Side-chain swaps in a minibinder for a Hepatospora eriocheir SKP1 component

The target is a SKP1 component POZ domain-containing protein from Hepatospora eriocheir, possibly a single domain of it: MIKKIKMITKDKTVLPVGYKSFNKFRMICKMIELHPLDQNYEFEIPFDSKILLQVCDFAANDNVKLVKNYNPINIHFKNDVVQKLENHSFETLVSILSLAMYLDYPFLSELIGKLISIKLSPLPKTDLLKYTQFNAEKCDNEE

The starting binder is a 64-residue miniprotein: SKRERIEEEMAEFQARLARVMGFFLDVLARTPSGSTIEAVRGIFRRFRRVYRRKRRAFPRFPRR

Computed backbone of the complex, before any changes:
Amino acid sequence: MIKKIKMITKDKTVLPVGYKSFNKFRMICKMIELHPLDQNYEFEIPFDSKILLQVCDFAANDNVKLVKNYNPINIHFKNDVVQKLENHSFETLVSILSLAMYLDYPFLSELIGKLISIKLSPLPKTDLLKYTQFNAEKCDNEE
Amino acid sequence: SKRERIEEEMAEFQARLARVMGFFLDVLARTPSGSTIEAVRGIFRRFRRVYRRKRRAFPRFPRR
């Protein structure tokens, strides 16, 4: 069983990626299956190493199991998972989503897509105050 | 065949892209604004670039 692969980033950094991370990248798994005799797998990933590290770190700690034909409505996003990601800038979230799409990483794609949708929604000031109070209260209670 | 595998991967990418863009279009349908429209257009342009890069690179994966 392949335990580690290499990803070559847009900035030409070579990153080793372990099985705990890459087993969530359906594109990578399909390509390994198509080339089963290879001993060393290197993939060009046209994203900055900073973004790739974010995705790999998330994937290594991701315990969600999605079947191929999952229903997005049934995906539950735990608050601690959302809190880890929601503080990224809009540009960073779009980059993470783009990379998740490139790698065919379904859970992260759905999660970041929903986070970006929330950030895109125009809210009246009163709704923003409710959102801010909810987030602050939730963070205080969880810590 | 490898060509069939490539077209399956690109079709799966397109299907997920359509689903993710659907989230953004639902936002626009409820409360359109100029800044939201420009943000969604920017995201779509980035995704089209990702699609082209993936389609070009996929037949050569993994690198030797």

The binder sets two helices and a tail against a largely helical site. Its first helix runs along target Met101, Pro106 and the stretch from Gly113 to Leu120. Its second covers target Phe90, Val94, Leu97 and Tyr102, and the tail reaches target Met27, Met31 and the strand from Tyr41 to Glu44.

Every structure and outcome here comes from computational prediction, not from measurement. Each mutant is made from the current lead, the best design so far, and compared with it. Swapped residues always belong to the binder.

1. The first mutant has leucine in place of Phe24, serine in place of Arg60 and threonine in place of Arg64. Phe24, in the first helix, rests against target Leu97, Ile116, Ser117 and Leu120, while neither arginine has a stable partner. The mutant ranks far worse, and no reliable complex is predicted. Suspicion falls on the lost ring, though this combination cannot single it out.

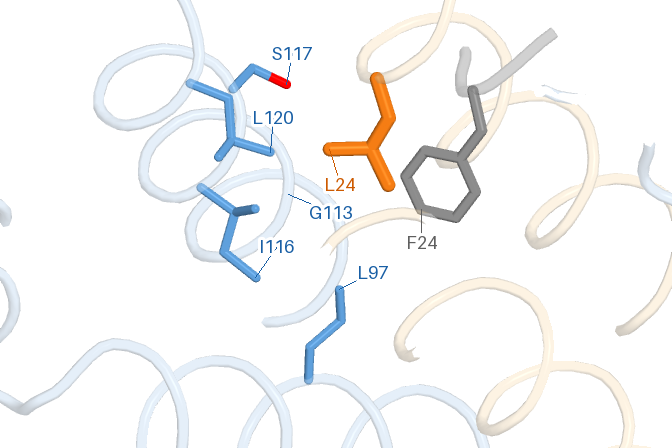
Leucine in place of Phe24 near target Leu97, Ile116, Ser117 and Leu120, with the old side chain gray, the new one orange and target residues blue. Here and below, any dashes link polar atoms that lie close in one sampled model; the text counts only contacts that most of the models share.

2. In the second helix, tyrosine goes in place of Phe47 and histidine in place of Val50. Phe47 touches target Leu97, and Val50 touches target Ser98 and Tyr102. Predicted binding is greatly reduced, with no trustworthy placement of the binder. Both swaps bring polar atoms into a mostly nonpolar contact, which may be costly, but either could be responsible.

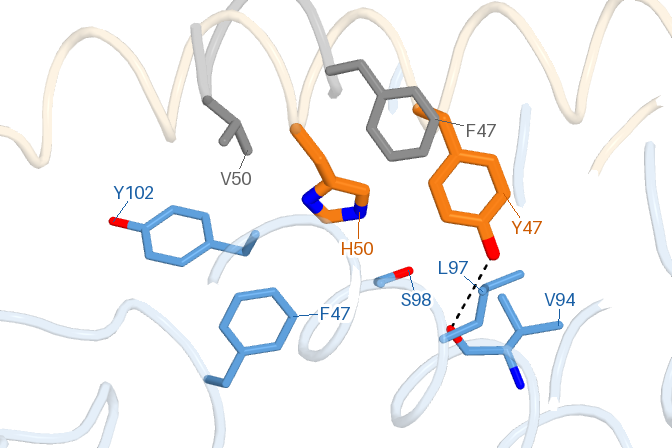
The Phe47 and Val50 swaps near target Val94, Leu97, Ser98 and Tyr102.

3. This mutant puts methionine in place of Arg16, valine in place of Arg19 and phenylalanine in place of Val50. Arg16 lies against target Met101 and Pro106 and forms a salt bridge with target Asp104. Arg19 meets target Tyr70, Pro72 and Glu110, and Val50 meets target Ser98 and Tyr102. Computed binding goes down sharply, and the binding mode becomes uncertain. Lost charge pairing or crowding at position 50 could each explain it.

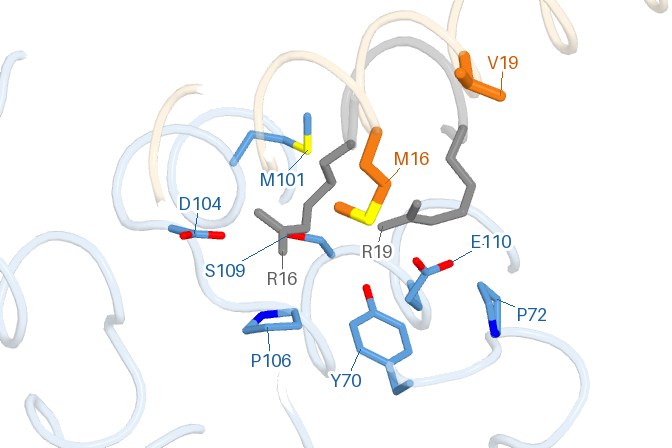
The Arg16 and Arg19 swaps, overlaid on the earlier design's pose, near target Tyr70, Met101, Asp104 and Glu110.

4. Leucine goes in place of Arg46, a second-helix residue that pairs with target Glu91 and leans on target Val94. The result is a much poorer predicted binder, without a dependable pose. Leucine could suit the valine but cannot pair with a glutamate, so this spot probably needs arginine's reach or polar tip.

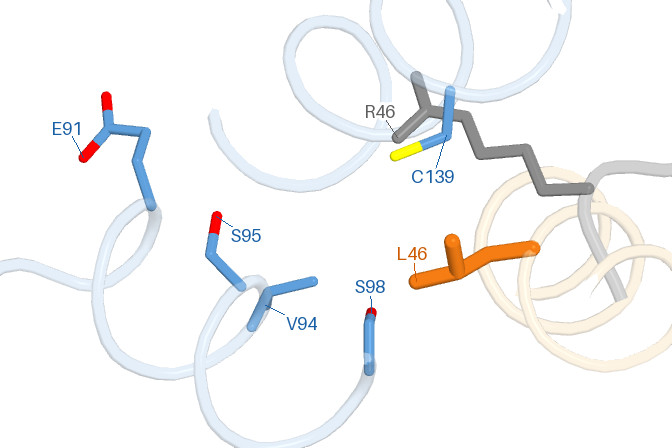
Leucine in place of Arg46 near target Glu91, Val94 and Ser98.

5. Leucine in place of Phe24 is now the only swap, taking the ring away from target Leu97, Ile116, Ser117 and Leu120. The mutant ranks far worse and cannot be docked with confidence. This swap is therefore enough to account for mutant 1. Leucine is also hydrophobic, so the patch seems to need the ring's size and flat shape.

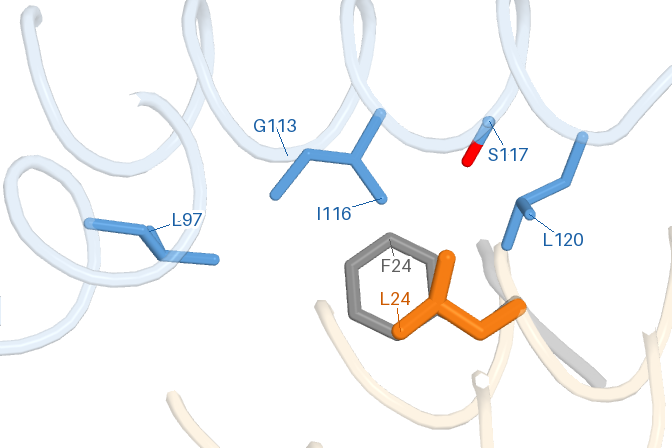
Leucine in place of Phe24 among target Leu97, Gly113, Ile116, Ser117 and Leu120.

6. Here leucine in place of Phe24 comes with asparagine in place of Pro62, a tail residue nestled against target His35, Tyr41 and Phe43. Predicted binding is again heavily reduced, and no clear pose emerges. The leucine does as much alone, so little is learned about the proline.

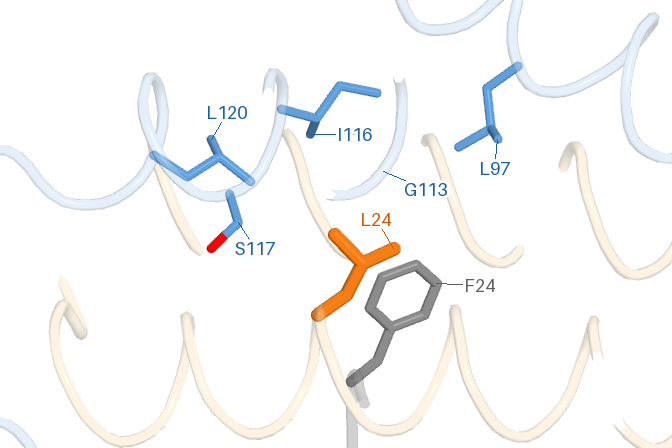
The leucine swap at Phe24 beside target Leu97, Ile116 and Leu120.

7. Next comes isoleucine in place of Phe24, at the same patch around target Ile116 and Leu120. Computed binding goes down steeply, leaving the complex ill defined. Two differently branched side chains have now fared alike, which suggests that neither fills the space as the aromatic ring does.

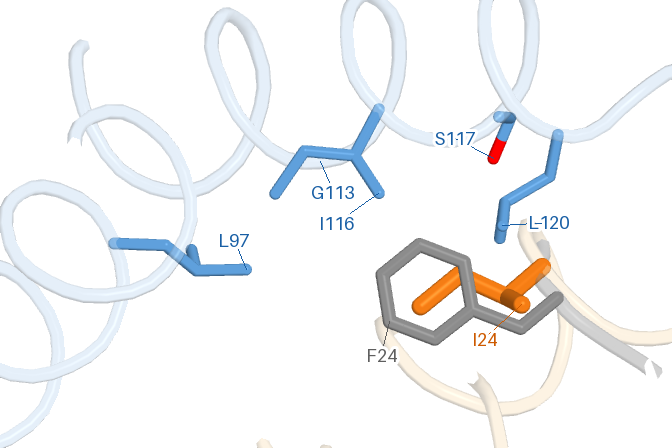
Isoleucine in place of Phe24, overlaid on the earlier design's pose, near target Leu97, Ile116 and Leu120.

8. Methionine goes in place of Leu17, a first-helix residue that only grazes target Met101. This mutant is a far better predicted binder and becomes the current lead. Met17 settles against target Met101, while binder Phe24 loses touch with target Leu97. The longer, unbranched side chain probably reaches across a gap that leucine leaves open.

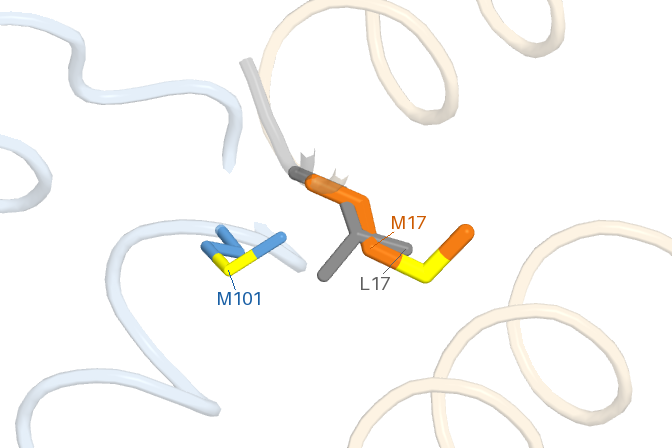
Methionine in place of Leu17 beside target Met101.

9. The swaps are methionine in place of Phe13, alanine in place of Lys54 and tyrosine in place of Phe58. Phe13 touches target Met101, and Phe58 touches target Met27 and Met31. Lys54, in the second helix, lies along target Met27 and Tyr102 and hydrogen-bonds to that tyrosine's backbone. The mutant ranks far worse, with no credible pose. Shortening the lysine is the most drastic change, but its effect is not isolated here.

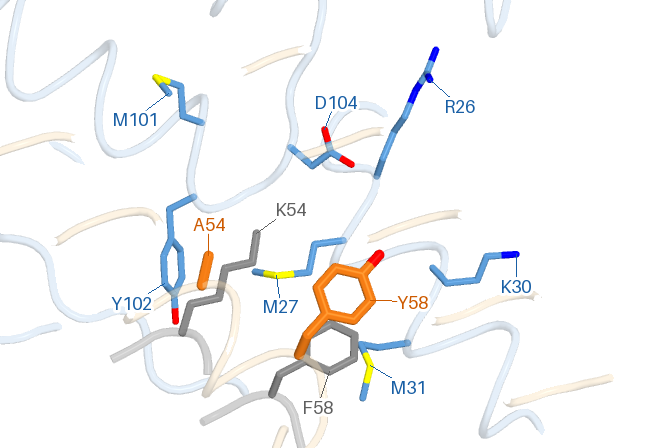
The Lys54 and Phe58 swaps near target Met27, Met31, Tyr102 and Asp104.

10. Tyrosine in place of Phe58 is paired with asparagine in place of Arg63. Phe58 sits on target Met27 and Met31, while Arg63, in the tail, forms salt bridges with target Glu42 and Glu44 and a backbone hydrogen bond with the former. Predicted binding is improved, and both swaps pass into the current lead. Tyr58 keeps the methionine contacts and adds a hydrogen bond to target Asp104, whereas Asn63 finds no lasting partner in this model. The hydroxyl is a plausible source of the gain, though neither swap is tested alone.

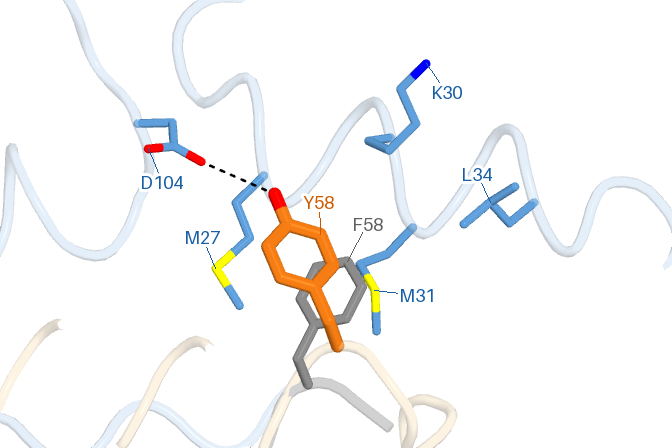
Tyrosine in place of Phe58 near target Met27, Met31 and Asp104.

11. This mutant carries arginine in place of Lys2, alanine in place of Arg5 and alanine in place of Lys54. Lys2 touches target Leu34, and Arg5 pairs with target Glu33. In the current lead, Lys54 adds a salt bridge with target Asp104 to its Met27 and Tyr102 contacts. Computed binding goes down a long way, and the binder's position is unresolved. The swap shared with mutant 9, at Lys54, is the likeliest cause.

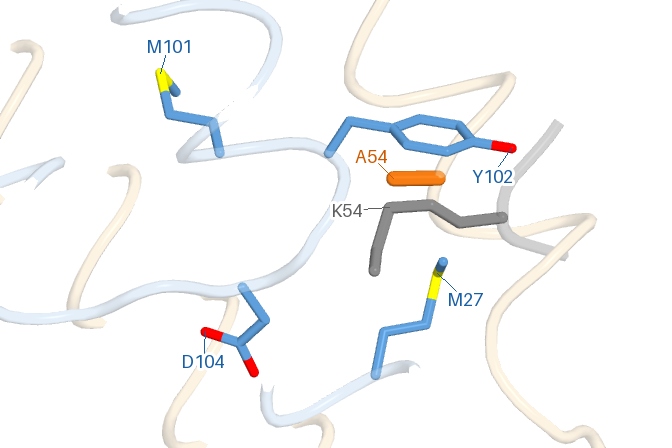
Alanine in place of Lys54 near target Met27, Tyr102 and Asp104.

12. Proline goes in place of Arg19, alanine in place of Lys54 and arginine in place of Asn63. Arg19 meets target Tyr70, Pro72 and Glu110, Lys54 meets target Met27, Tyr102 and Asp104, and Asn63 has no regular contact. This is a much poorer predicted binder, lacking a reliable pose. Besides the missing lysine, proline may disrupt the first helix, since it has no backbone amide hydrogen to donate.

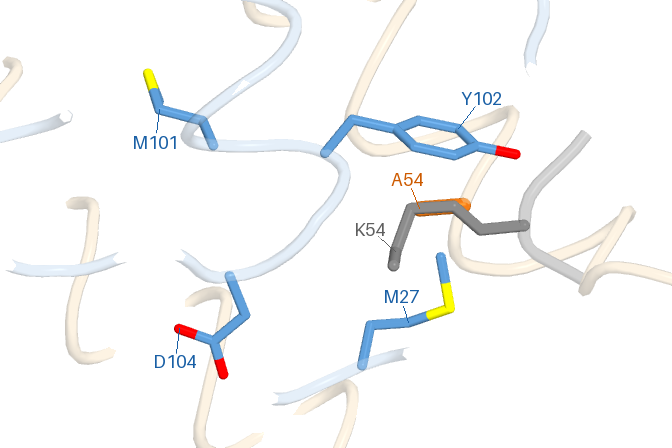
The alanine swap at Lys54 beside target Met27, Met101, Tyr102 and Asp104.

13. Valine in place of Arg19 accompanies alanine in place of Lys54, removing the side chains that pair with target Glu110 and Asp104 respectively. The mutant ranks far worse. A pose is predicted this time, in which Val19 only brushes target Glu110 and Ala54 only brushes target Tyr102. Binder Phe13, Val20 and Phe23 pick up contacts, but these apparently cannot replace the lost salt bridges and hydrogen bonds.

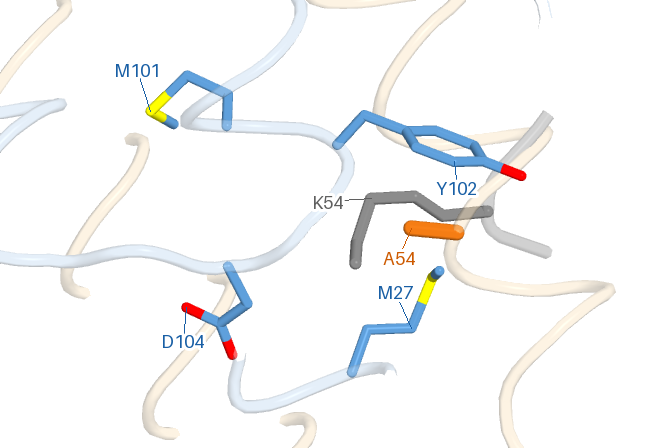
Alanine in place of Lys54 with target Met27, Tyr102 and Asp104.

14. Alanine in place of Lys54 is now tried alone, at its spot among target Met27, Tyr102 and Asp104. Predicted binding is severely reduced, and no convincing complex forms. This swap could thus explain every earlier loss that includes it. Lysine probably serves twice here, its hydrocarbon stem lying on nonpolar side chains while its amine meets a backbone carbonyl and a carboxylate.

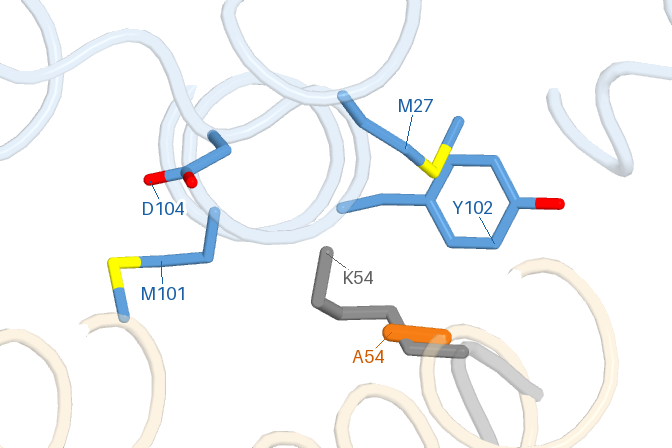
The Lys54 swap to alanine near target Met27, Met101, Tyr102 and Asp104.

15. Glutamate goes in place of Arg30, which touches target Leu123 from the end of the first helix, along with alanine in place of Lys54, the partner of target Tyr102 and Asp104. Computed binding goes far down, with the pose left in doubt. The missing lysine suffices for that, so the charge reversal cannot be judged.

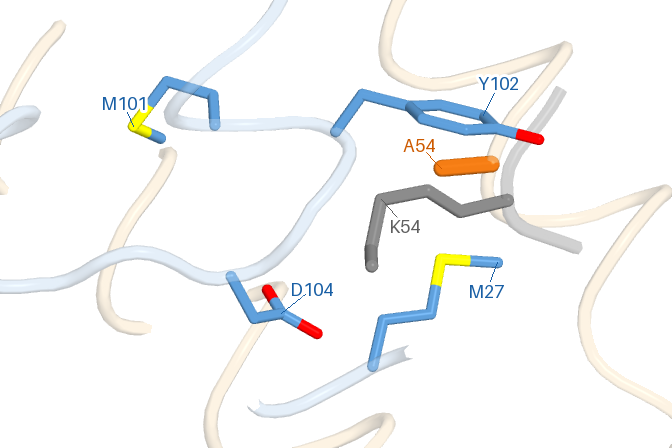
Alanine in place of Lys54, overlaid on the earlier design's pose, near target Met27, Tyr102 and Asp104.

16. Phenylalanine goes in place of Arg19, which hydrogen-bonds to target Tyr70, touches target Pro72 and pairs with target Glu110. Predicted binding is essentially unchanged, and the current lead keeps its arginine. Phe19 rests against target Pro72 and Glu110 without the polar bonds. Those bonds seem dispensable, perhaps because the ring's packing makes up for them.

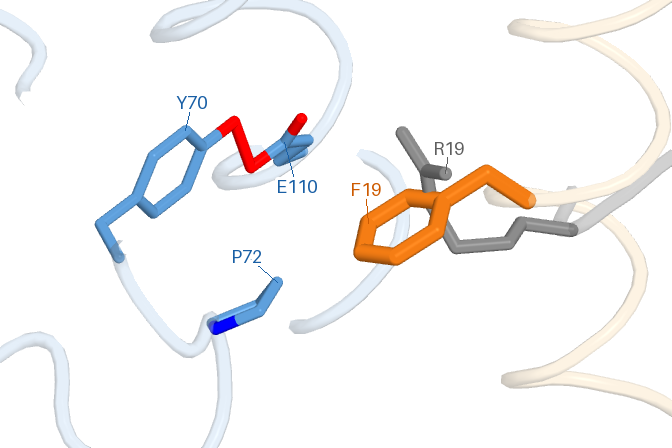
Phenylalanine in place of Arg19 near target Tyr70, Pro72 and Glu110.

17. Tyrosine goes in place of Thr36, which sits early in the second helix and makes only glancing contact with target Leu120. The mutant ranks far worse, and its placement is unreliable. The contacts do not explain why, though the ring may be too bulky. A light contact does not always mean spare room.

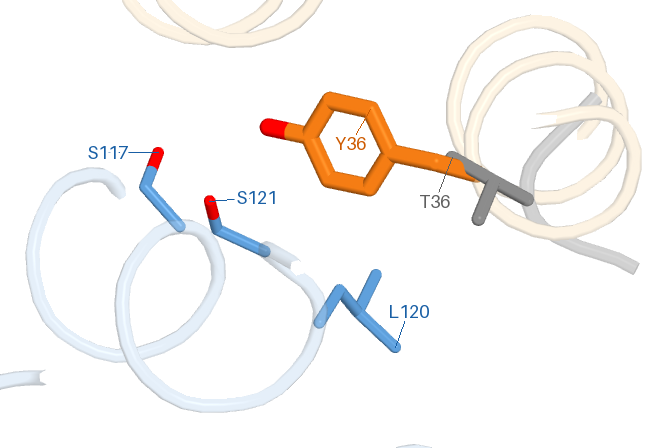
Tyrosine in place of Thr36 near target Ser117, Leu120 and Ser121.

18. This mutant has alanine in place of Arg5, leucine in place of Phe13 and aspartate in place of Ser35. Arg5 pairs with target Glu33, Phe13 touches target Met101, and Ser35 has no steady partner. It is a better predicted binder, and all three swaps enter the current lead. Ala5 skims target Lys30 and Leu34, Leu13 keeps the Met101 contact, and Asp35 stays free of the target. Binder Val20 shifts from target Leu97 to Met101, and binder Thr36 now rests on target Leu120. The smaller leucine may let the helix seat more closely, but no single swap can be credited.

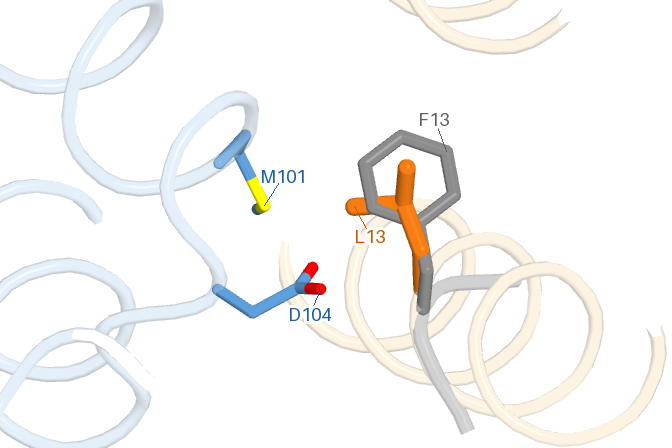
Leucine in place of Phe13 near target Met101 and Asp104.

19. Glutamine goes in place of Arg41, a second-helix residue with no consistent target contact. The mutant ranks about the same, so the current lead stands. Gln41 finds no partner either, and this position probably contributes little to the interface.

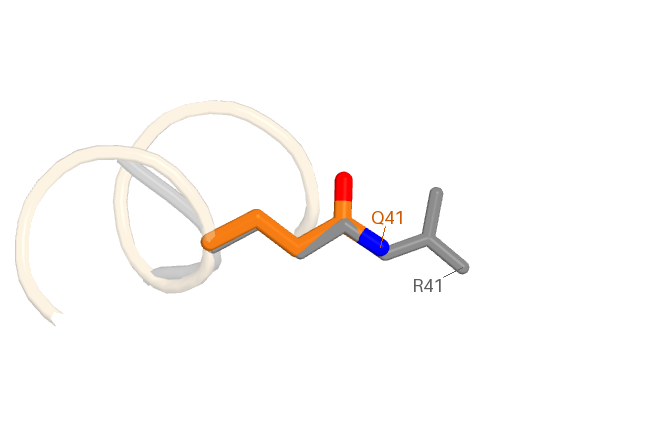
Glutamine in place of Arg41, with no target residue close enough to be drawn.

The best design overall is mutant 18, which carries Ala5, Leu13, Met17, Asp35, Tyr58 and Asn63. It ranks far better than the start and has a confidently predicted interface. In its model, Asn63 does hydrogen-bond to the target's strand, while the bond from Tyr58 to target Asp104 is no longer seen, so that explanation remains tentative.

Its sequence is: SKREAIEEEMAELQARMARVMGFFLDVLARTPSGDTIEAVRGIFRRFRRVYRRKRRAYPRFPNR

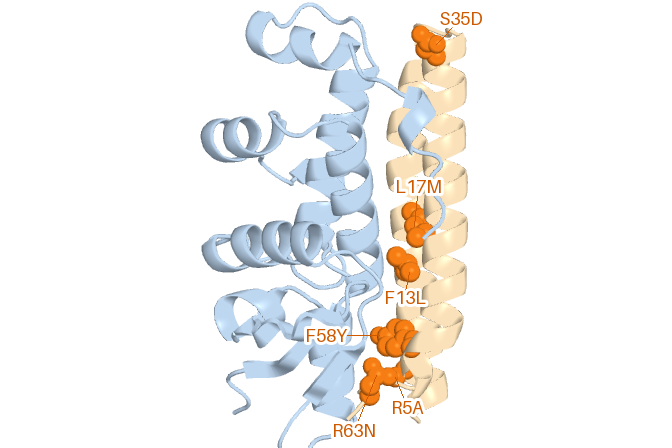
The final complex, with the target pale blue, the binder pale orange and side chains that differ from the start shown as orange spheres.

For this target, the predictions favor close nonpolar packing supported by a few long, basic side chains. The clearest preferences on the binder are phenylalanine at 24 against target Ile116 and Leu120, methionine at 17 against target Met101, arginine at 46 over target Val94, and lysine at 54 reaching target Tyr102 and Asp104. Leu13 and Val20 also surround target Met101, and an aromatic residue at 58 covers target Met27 and Met31. Binder Phe61 and Pro62 hold the tail against the target in the final model, though neither is tested alone. Position 19 accepts arginine or phenylalanine, and position 41 arginine or glutamine.

The predictions argue against leucine or isoleucine at 24, leucine at 46, alanine at 54, tyrosine at 36, and the polar pairing of tyrosine at 47 with histidine at 50.